# Minibinder variants against Caenorhabditis elegans uncharacterized protein R166.3

Target, R166.3: MTSANIQMAVYCFDVINAQLNREKEPPVPKEIPNVKLPLFVTWKKGHQHDLRGCIGTFSDLRLGEGLNEYAKTSAFHDSRFKPISREEVPSLQCGVSLLINFEPIHNFRDWTIGRHGVRMNFDDGHRNRSAVFLPEVAQEQGWNHVETIDHLIRKSGYGGHINDALRSALRIVRFQSSKLVLDYKDYVNYKQSHGLPLPR

Starting binder: MSEYLERLSEEHLKNLTDERIDKILKELSEEFGDYLNLESIKKELQELVKTGNPYSFMDFMLGFAKVFKFIMEKILSQ

Folding the sequences together gives this model.
């Protein structure tokens, strides 16, 4: 089982620093396993850790390539925000989320709020509809299982009637997230303790 | 977030003109600072008005609860 580790978040910081300083992209550290997993990179800013960017993929990507791509996409191409500036970097926190343990389920309640994310698909007679919630969503919203599933159906764009027949017809996969969070201060401490160059 | 979406009515959307959206975005910028992409948020609000699909707007704002709450309170106060 692959877990998010500190070298992944350090790499994400190195990647965006290199981009902002117009330097050569850093090599992928050996501590990042050569495996394919879905992943998200999250940037938060300031004392309150306000969301500053969060982009990822549910497709399997090689971790080194995925972290490189999504560190930059989340920092510079999240349409909700202006690109992160060089002056903001000391106030950032990096979050790396690896999506793991994908398990098809038969019963739409067979997942644990706060532990599992849910991905669903169904054919509404006209198109295949799909949607996903990451593990923290239902808990943060205060939703029970039925509410979460109904919101997932609505997130897919379905506007029709929802009943237990529909809920039971969904093809649902539950999954988990392995997350590591690294503040800029700890990123700098990591670089210093390993004799690595500090960012400009 | 679901509480705000359940309260959102067709009348609220009808009253959400481009002028109202621009006013909301100005207030949003004053409250939350200069890092938001106001043009992208404007386009999403215009899409909400066009389609009437509040769940698309919720998805755009997921993880961004303070901004979502601010916007929805302004919309619902009409």
């Amino acid at each position: 089982m692959t877990s998010a580790n500190i070298q992944m978040a350090v790499y994400c910081f190195d990647v965006i620093n290199a981009q902002l300083n117009r330097e050569k992209e850093p090599p992928v550290p050996k501590e990042i396993p050569n495996v394919k997993l879905p992943l998200f990179v999250t940037w938060k800013k300031g004392h309150q850790h306000d969301l500053r960017g969060c982009i990822g993929t549910f497709s399997d990507l090689r971790l080194g390539e995925g972290l490189n791509e999504y560190a930059k996409t989340s920092a510079f191409h999240d349409s909700r925000f202006k690109p992160i500036s060089r002056e903001e970097v000391p106030s950032l926190q990096c979050g790396v989320s690896l999506l793991i343990n994908f398990e098809p389920i038969h019963n739409f309640r067979d997942w644990t709020i706060g532990r599992h994310g849910v991905r669903m698909n169904f054919d509404d007679g006209h198109r295949n509809r799909s949607a996903v919630f990451l593990p923290e969503v239902a808990q943060e919203q205060g939703w029970n299982h039925v509410e979460t599933i109904d919101h997932l159906i609505r997130k897919s764009g379905y506007g029709g009637h929802i009943n237990d027949a529909l809920r039971s017809a969904l093809r649902i996969v539950r999954f988990q997230s392995s997350k590591l969070v690294l503040d800029y201060k700890d990123y700098v401490n990591y670089k210093q303790s390993h004799g690595l160059p500090l960012p400009r | 977030m679901s509480e705000y979406l359940e309260r959102l009515s067709e009348e609220h959307l009808k009253n959400l003109t481009d002028e109202r959206i621009d006013k909301i975005l100005k207030e949003l910028s004053e409250e939350f600072g200069d890092y938001l992409n106001l043009e992208s948020i404007k386009k999403e609000l215009q899409e909400l008005v066009k389609t009437g699909n509040p769940y698309s707007f919720m998805d755009f704002m997921l993880g961004f609860a303070k901004v979502f709450k601010f916007i929805m309170e302004k919309i619902l106060s009409q």

All structures and binding changes described here were computed predictions, not measurements.

## p.Tyr35Lys/p.Leu36Glu/p.Leu62Ser

Once p.Tyr35Lys/p.Leu36Glu/p.Leu62Ser was introduced, the binder was predicted to bind far more loosely than the starting design, which remained the current lead. In the binder's loops, Tyr35 had rested against target Arg52 and Phe81, Leu36 against target Phe81, and Leu62 against target Phe133 and Val137. The variant could not be placed reliably, but losing these hydrophobic surfaces and bringing a lysine near an arginine were plausible causes.

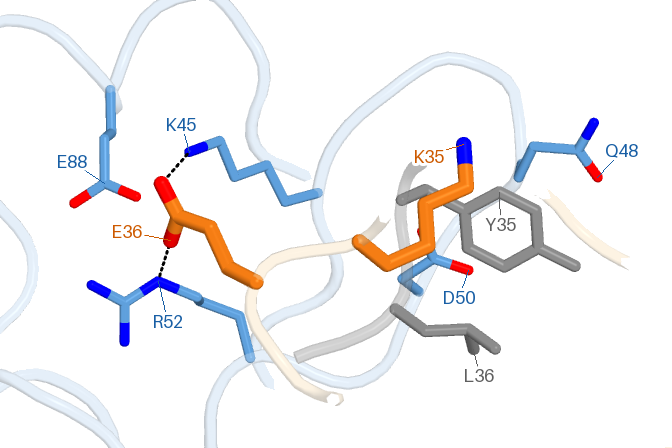
Binder p.Tyr35Lys/p.Leu36Glu, with the old binder overlaid on the new pose, old side chains gray, new ones orange, and target residues including Lys45, Arg52 and Glu88 blue. Dashes in these pictures mark polar contacts in a single prediction; the discussion ignores those that don't recur across predictions.

## p.Asn37Asp/p.Phe60Tyr

Introducing p.Asn37Asp/p.Phe60Tyr sharply lowered predicted binding, and the variant was dropped. Binder loop residue Asn37 had hydrogen-bonded to the backbone of target Ser79 and Arg80, while binder Phe60, in helix 5, lay against that arginine. No dependable pose emerged. Aspartate may have put an unwelcome charge beside the target's backbone, though the mutations were not tested separately.

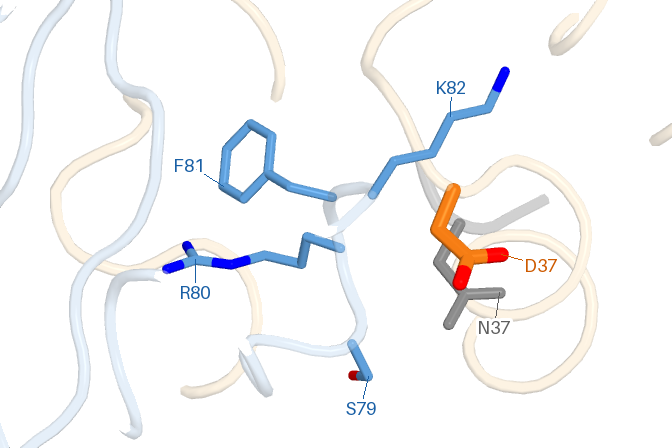
Binder p.Asn37Asp with target Ser79, Arg80, Phe81 and Lys82.

## p.Ser40Gly/p.Lys66Arg

Carrying p.Ser40Gly/p.Lys66Arg, the binder was expected to bind about as well as the current lead, which was retained. Glycine in binder helix 4 gave up serine's hydrogen bond to the backbone of target Ser79. Binder Arg66, in helix 6, preserved the salt bridge to target Asp50 and also reached target Gln48, suggesting that either positive side chain could serve.

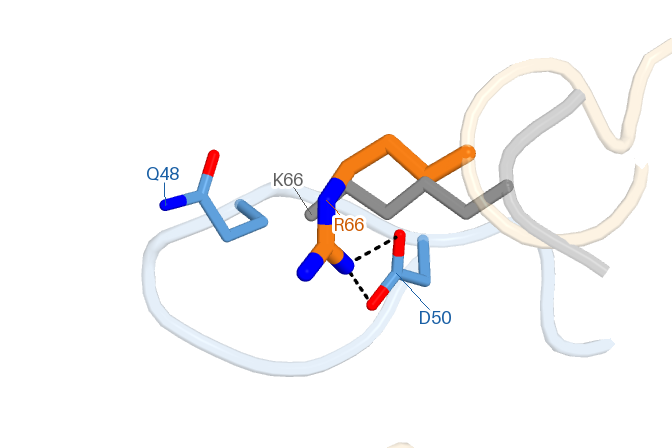
Binder p.Lys66Arg with target Gln48 and Asp50.

## p.Asn37Asp/p.Asp59Ala

Relative to the current lead, p.Asn37Asp/p.Asp59Ala made the modelled interaction much weaker and was discarded. Alanine removed the charge by which binder Asp59, in helix 5, had paired with target Lys155, and binder position 37 again lost its neutral amide. Either could have mattered, and the pose was too uncertain to interpret.

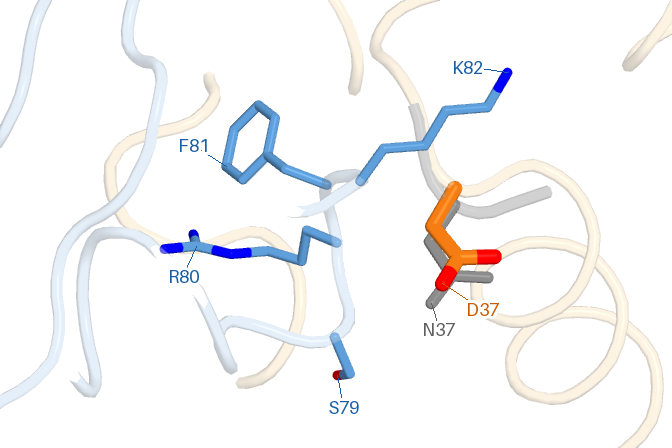
Binder p.Asn37Asp with the target stretch from Ser79 to Lys82.

## p.Ser40Thr/p.Asp59Glu

The predicted effect of p.Ser40Thr/p.Asp59Glu was roughly affinity-neutral, so the current lead stood. Binder Thr40 retained a hydroxyl and its hydrogen bond to the backbone of target Ser79. The longer binder Glu59 still touched target Lys155 but formed no salt bridge, suggesting that this pairing was dispensable here.

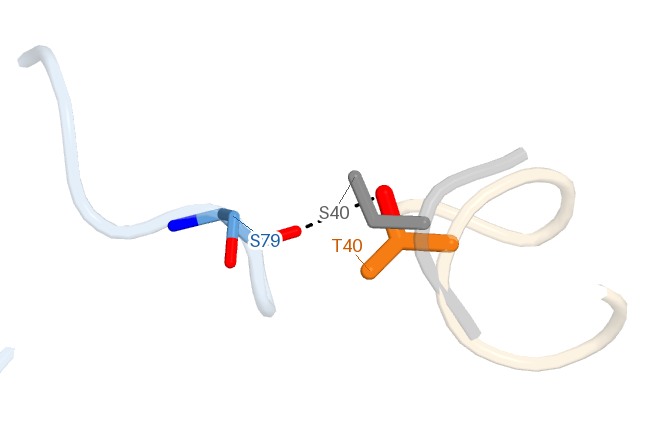
Binder p.Ser40Thr with target Ser79.

## p.Ser2Glu/p.Glu44Ala/p.Leu62Phe

With p.Ser2Glu/p.Glu44Ala/p.Leu62Phe in place, the binder was predicted to bind much as before, and the variant was not kept. In binder helix 1, Glu2 lost serine's hydrogen bond to target Trp143 and only grazed target residues 139–142. Binder Phe62 traded leucine's contacts with target Phe133 and Val137 for target Phe40, Cys54 and Leu134, perhaps an even exchange. Binder position 44, in helix 4, made no lasting contact in either form.

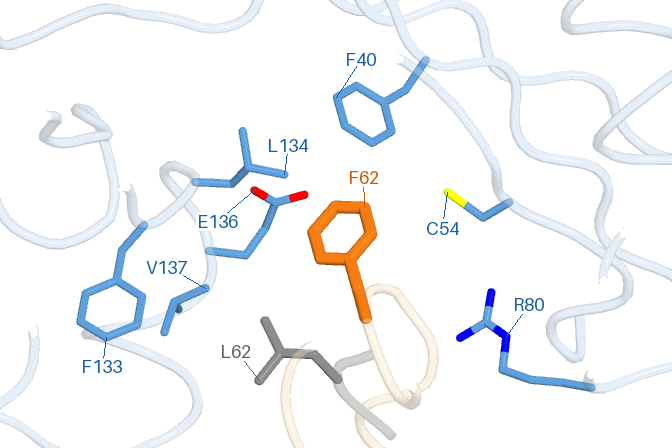
Binder p.Leu62Phe with target residues including Phe40, Cys54, Phe133, Leu134 and Val137.

## p.Ser2Glu/p.Thr17Asp/p.Leu62Phe

Introducing p.Ser2Glu/p.Thr17Asp/p.Leu62Phe lowered predicted binding, leaving the current lead in place. This binder differed from the preceding variant only in gaining Asp17 and retaining Glu44. Its loop residue Thr17 had made no stable target contact, and the new pose was unreliable, so contacts did not explain the decline.

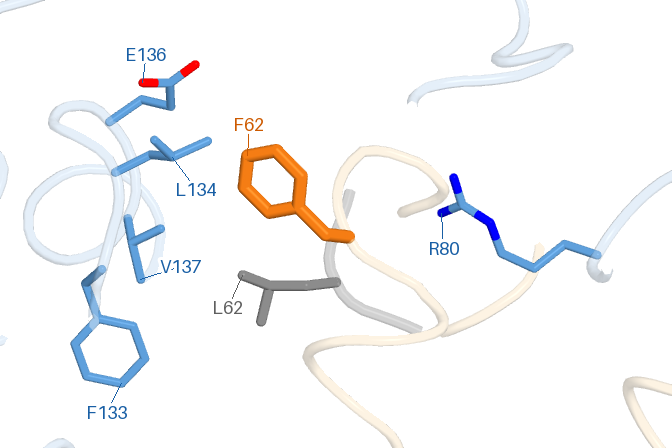
Binder p.Leu62Phe with target Arg80, Phe133, Leu134, Glu136 and Val137.

## p.Glu6Asp/p.Phe64Asn

Carrying p.Glu6Asp/p.Phe64Asn, the binder about matched the current lead in computed affinity and did not replace it. Binder loop residue Phe64 had leaned on target Arg80 and Phe81, whereas Asn64 met target Leu51, so the ring appeared unnecessary. Binder position 6, in helix 1, had no steady target partner before or after.

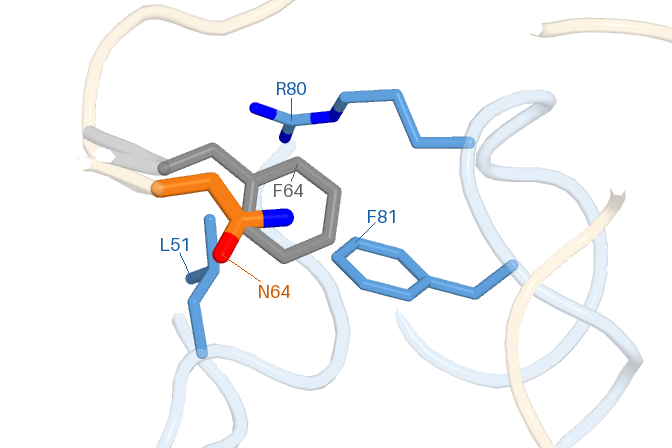
Binder p.Phe64Asn with target Leu51, Arg80 and Phe81.

## p.Tyr35Asp/p.Phe64Asp/p.Leu76Ile

Relative to the current lead, p.Tyr35Asp/p.Phe64Asp/p.Leu76Ile made the predicted interaction far stronger, and all three mutations were carried forward. Binder Asp35 gave up tyrosine's contact with target Phe81 but formed salt bridges with target Lys45 and Arg52, keeping the backbone hydrogen bond to target Lys82. Matching this basic patch plausibly outweighed repulsion from nearby target Glu88, although no mutation was isolated. Binder Asp64 lay against target Leu51, and binder position 76, in helix 6, remained without stable target contacts.

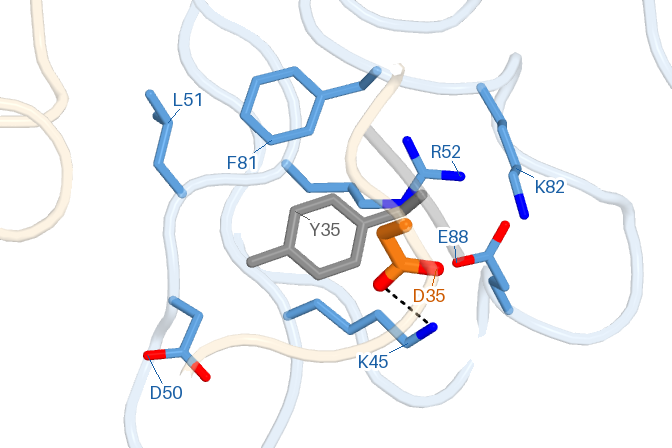
Binder p.Tyr35Asp with target residues including Lys45, Arg52, Lys82 and Glu88.

## p.Glu3Lys/p.Asp64Asn

The prediction for p.Glu3Lys/p.Asp64Asn was affinity-reducing, and neither mutation was kept. In binder helix 1, where Glu3 had lacked a steady partner, Lys3 gained a salt bridge to target Glu147 and a backbone hydrogen bond to target Gln141. Binder Asn64 still touched target Leu51, but binder Met61 lost its backbone hydrogen bond to target Arg80. Removing two negative charges may have hurt, though the contacts gave no clear explanation.

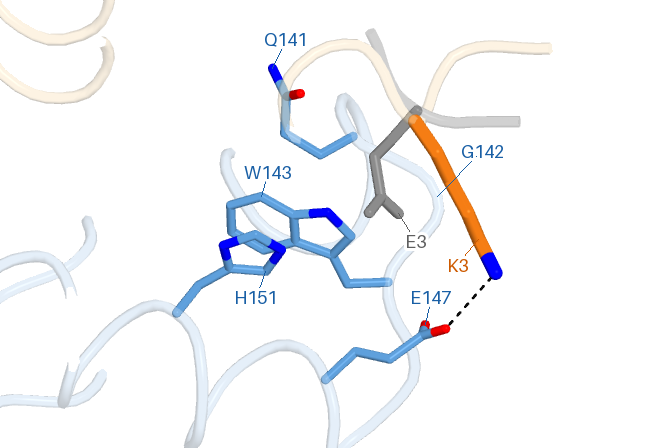
Binder p.Glu3Lys with target residues including Gln141, Trp143 and Glu147.

## p.Phe60Tyr/p.Leu62Phe

Once p.Phe60Tyr/p.Leu62Phe was introduced, the binder was predicted to bind slightly more tightly and became the current lead. Both positions kept their backbone hydrogen bonds to target Arg80, and binder Tyr60 lay against it as phenylalanine had. Binder Phe62 touched target Cys54 and Leu134, where leucine in the previous lead had touched target Phe40 and Leu134. The larger ring may have fitted this hydrophobic patch a little better, or a new hydrogen bond from binder Ser40 to target Ser79 may have helped.

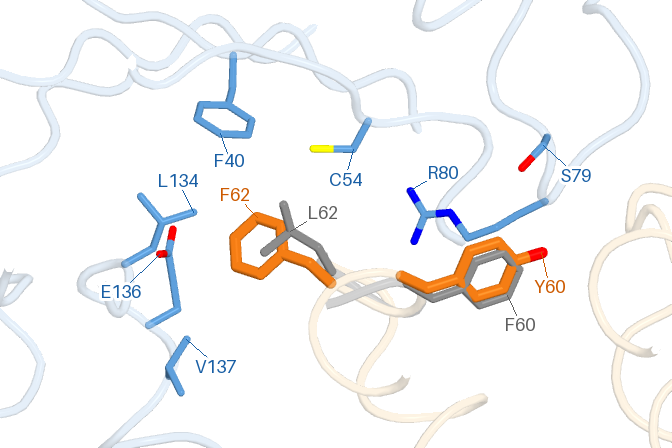
Binder p.Phe60Tyr/p.Leu62Phe with target residues including Phe40, Cys54, Arg80 and Leu134.

## p.Leu5Asn/p.Asn37Asp

Introducing p.Leu5Asn/p.Asn37Asp lowered computed binding, and the pair was set aside. In binder helix 1, Leu5 had covered target Trp143 and His151, whereas polar Asn5 hydrogen-bonded to target Gln141. Binder Asp37 kept the backbone pairing with target Arg80 but lost its packing there and the hydrogen bond to target Ser79. Both uncovering the rings and replacing the amide could have contributed.

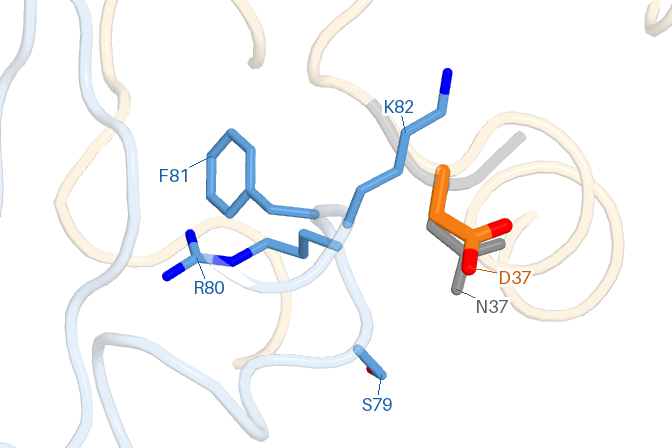
Binder p.Asn37Asp alongside target Ser79, Arg80, Phe81 and Lys82.

## p.Leu36Phe/p.Met58Phe

Carrying p.Leu36Phe/p.Met58Phe, the design was predicted to be a stronger binder than the current lead and replaced it. Binder Phe36 kept leucine's partner, target Phe81, now offering it an aromatic ring. In binder helix 5, position 58 moved from target Phe133 and Trp143 to target Val137 and Gln141. Binder Tyr60 gained a hydrogen bond to target Ser79 as binder Asn37 lost its own, and binder Lys66 regained its salt bridge to target Asp50. Better packing was a plausible cause, but neither phenylalanine could be credited alone.

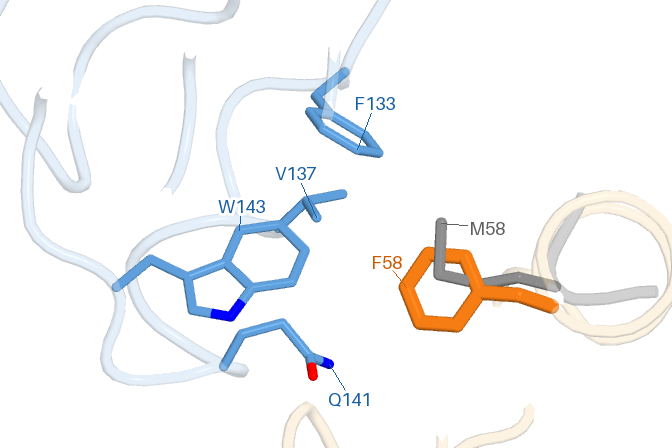
Binder p.Met58Phe with target Phe133, Val137, Gln141 and Trp143.

## p.Asn37Tyr/p.Asp59Glu/p.Asp64Val

Relative to the current lead, p.Asn37Tyr/p.Asp59Glu/p.Asp64Val made the modelled interaction weaker and was dropped. Binder Tyr37 preserved the contacts with target Arg80 and Phe81, and binder Glu59 kept the salt bridge to target Lys155. Binder Val64 only brushed target Leu51, against which aspartate had rested, while binder Ser2 and Leu5 lost their packing against target Trp143. These losses may have mattered, but the responsible mutation was unclear.

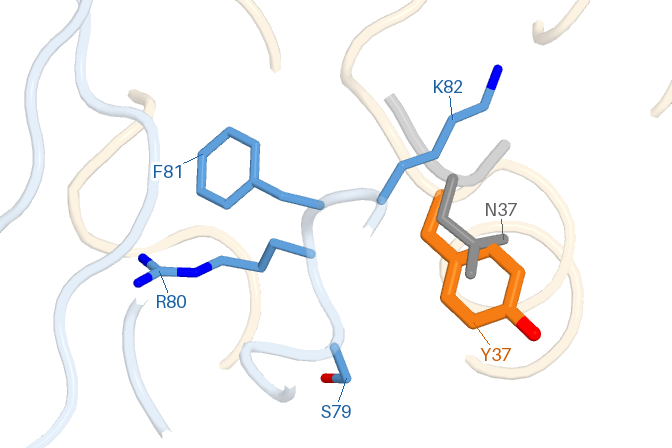
Binder p.Asn37Tyr with target Ser79, Arg80, Phe81 and Lys82.

## p.Ser2Glu/p.Asp35Tyr/p.Asp64Leu

The predicted effect of p.Ser2Glu/p.Asp35Tyr/p.Asp64Leu was strongly affinity-reducing, and the current lead stood. Restoring binder Tyr35 removed the salt bridges to target Lys45 and Arg52, while binder position 2 left target Gln141 and Trp143 for target His151. Binder Leu64 added contacts with target Arg80 and Phe81, suggesting that extra hydrophobic contact could not replace the lost polar interactions.

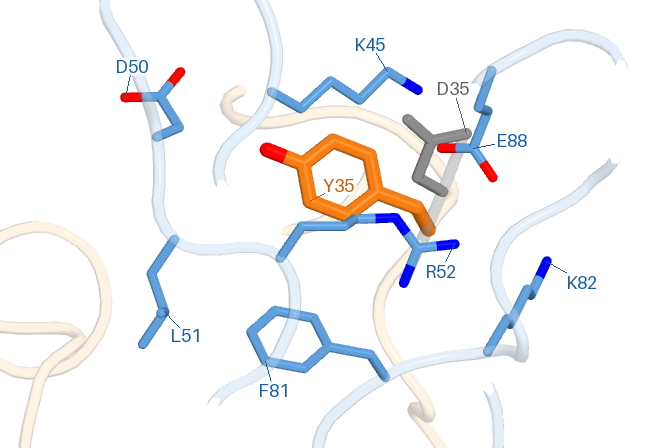
Binder p.Asp35Tyr with target residues including Lys45, Arg52 and Phe81.

## The final design and what the predictions favored

The best design carried p.Tyr35Asp/p.Leu36Phe/p.Met58Phe/p.Phe60Tyr/p.Leu62Phe/p.Phe64Asp/p.Leu76Ile and was predicted to bind far better than the start, with a confidently modelled interface.

Final binder: MSEYLERLSEEHLKNLTDERIDKILKELSEEFGDDFNLESIKKELQELVKTGNPYSFFDYMFGDAKVFKFIMEKIISQ

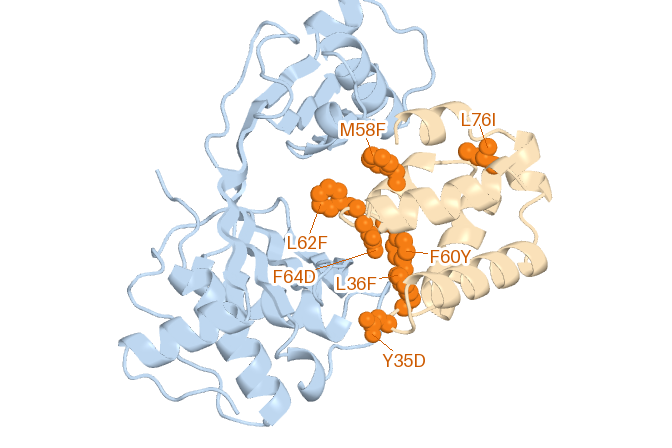
The final complex, with the target pale blue, the binder pale orange and side chains differing from the start as orange spheres.

The predictions favored aspartate at binder position 35, facing target Lys45 and Arg52, together with aspartate at binder position 64, beside target Leu51. The pair arrived with the largest gain and left with a large loss. Aromatic side chains were also favored, though they too arrived in pairs: binder Phe36 on target Phe81 with binder Phe58 on target Val137 and, more marginally, binder Tyr60 on target Arg80 with binder Phe62 on target Leu134.

The best design kept small Ser2 and hydrophobic Leu5 against target Trp143, its Tyr55 against target His151, Arg154 and Lys155, and its neutral Asn37 along the target's Arg80–Phe81 loop. An acid at binder position 59 faced target Lys155, and a base at binder position 66 faced target Asp50.

The predictions argued against replacing binder Asn37 with an acidic or bulky residue, removing the binder's acids at 35 and 64, or making its positions 5, 36 and 62 polar, although each of these was tested only alongside other mutations.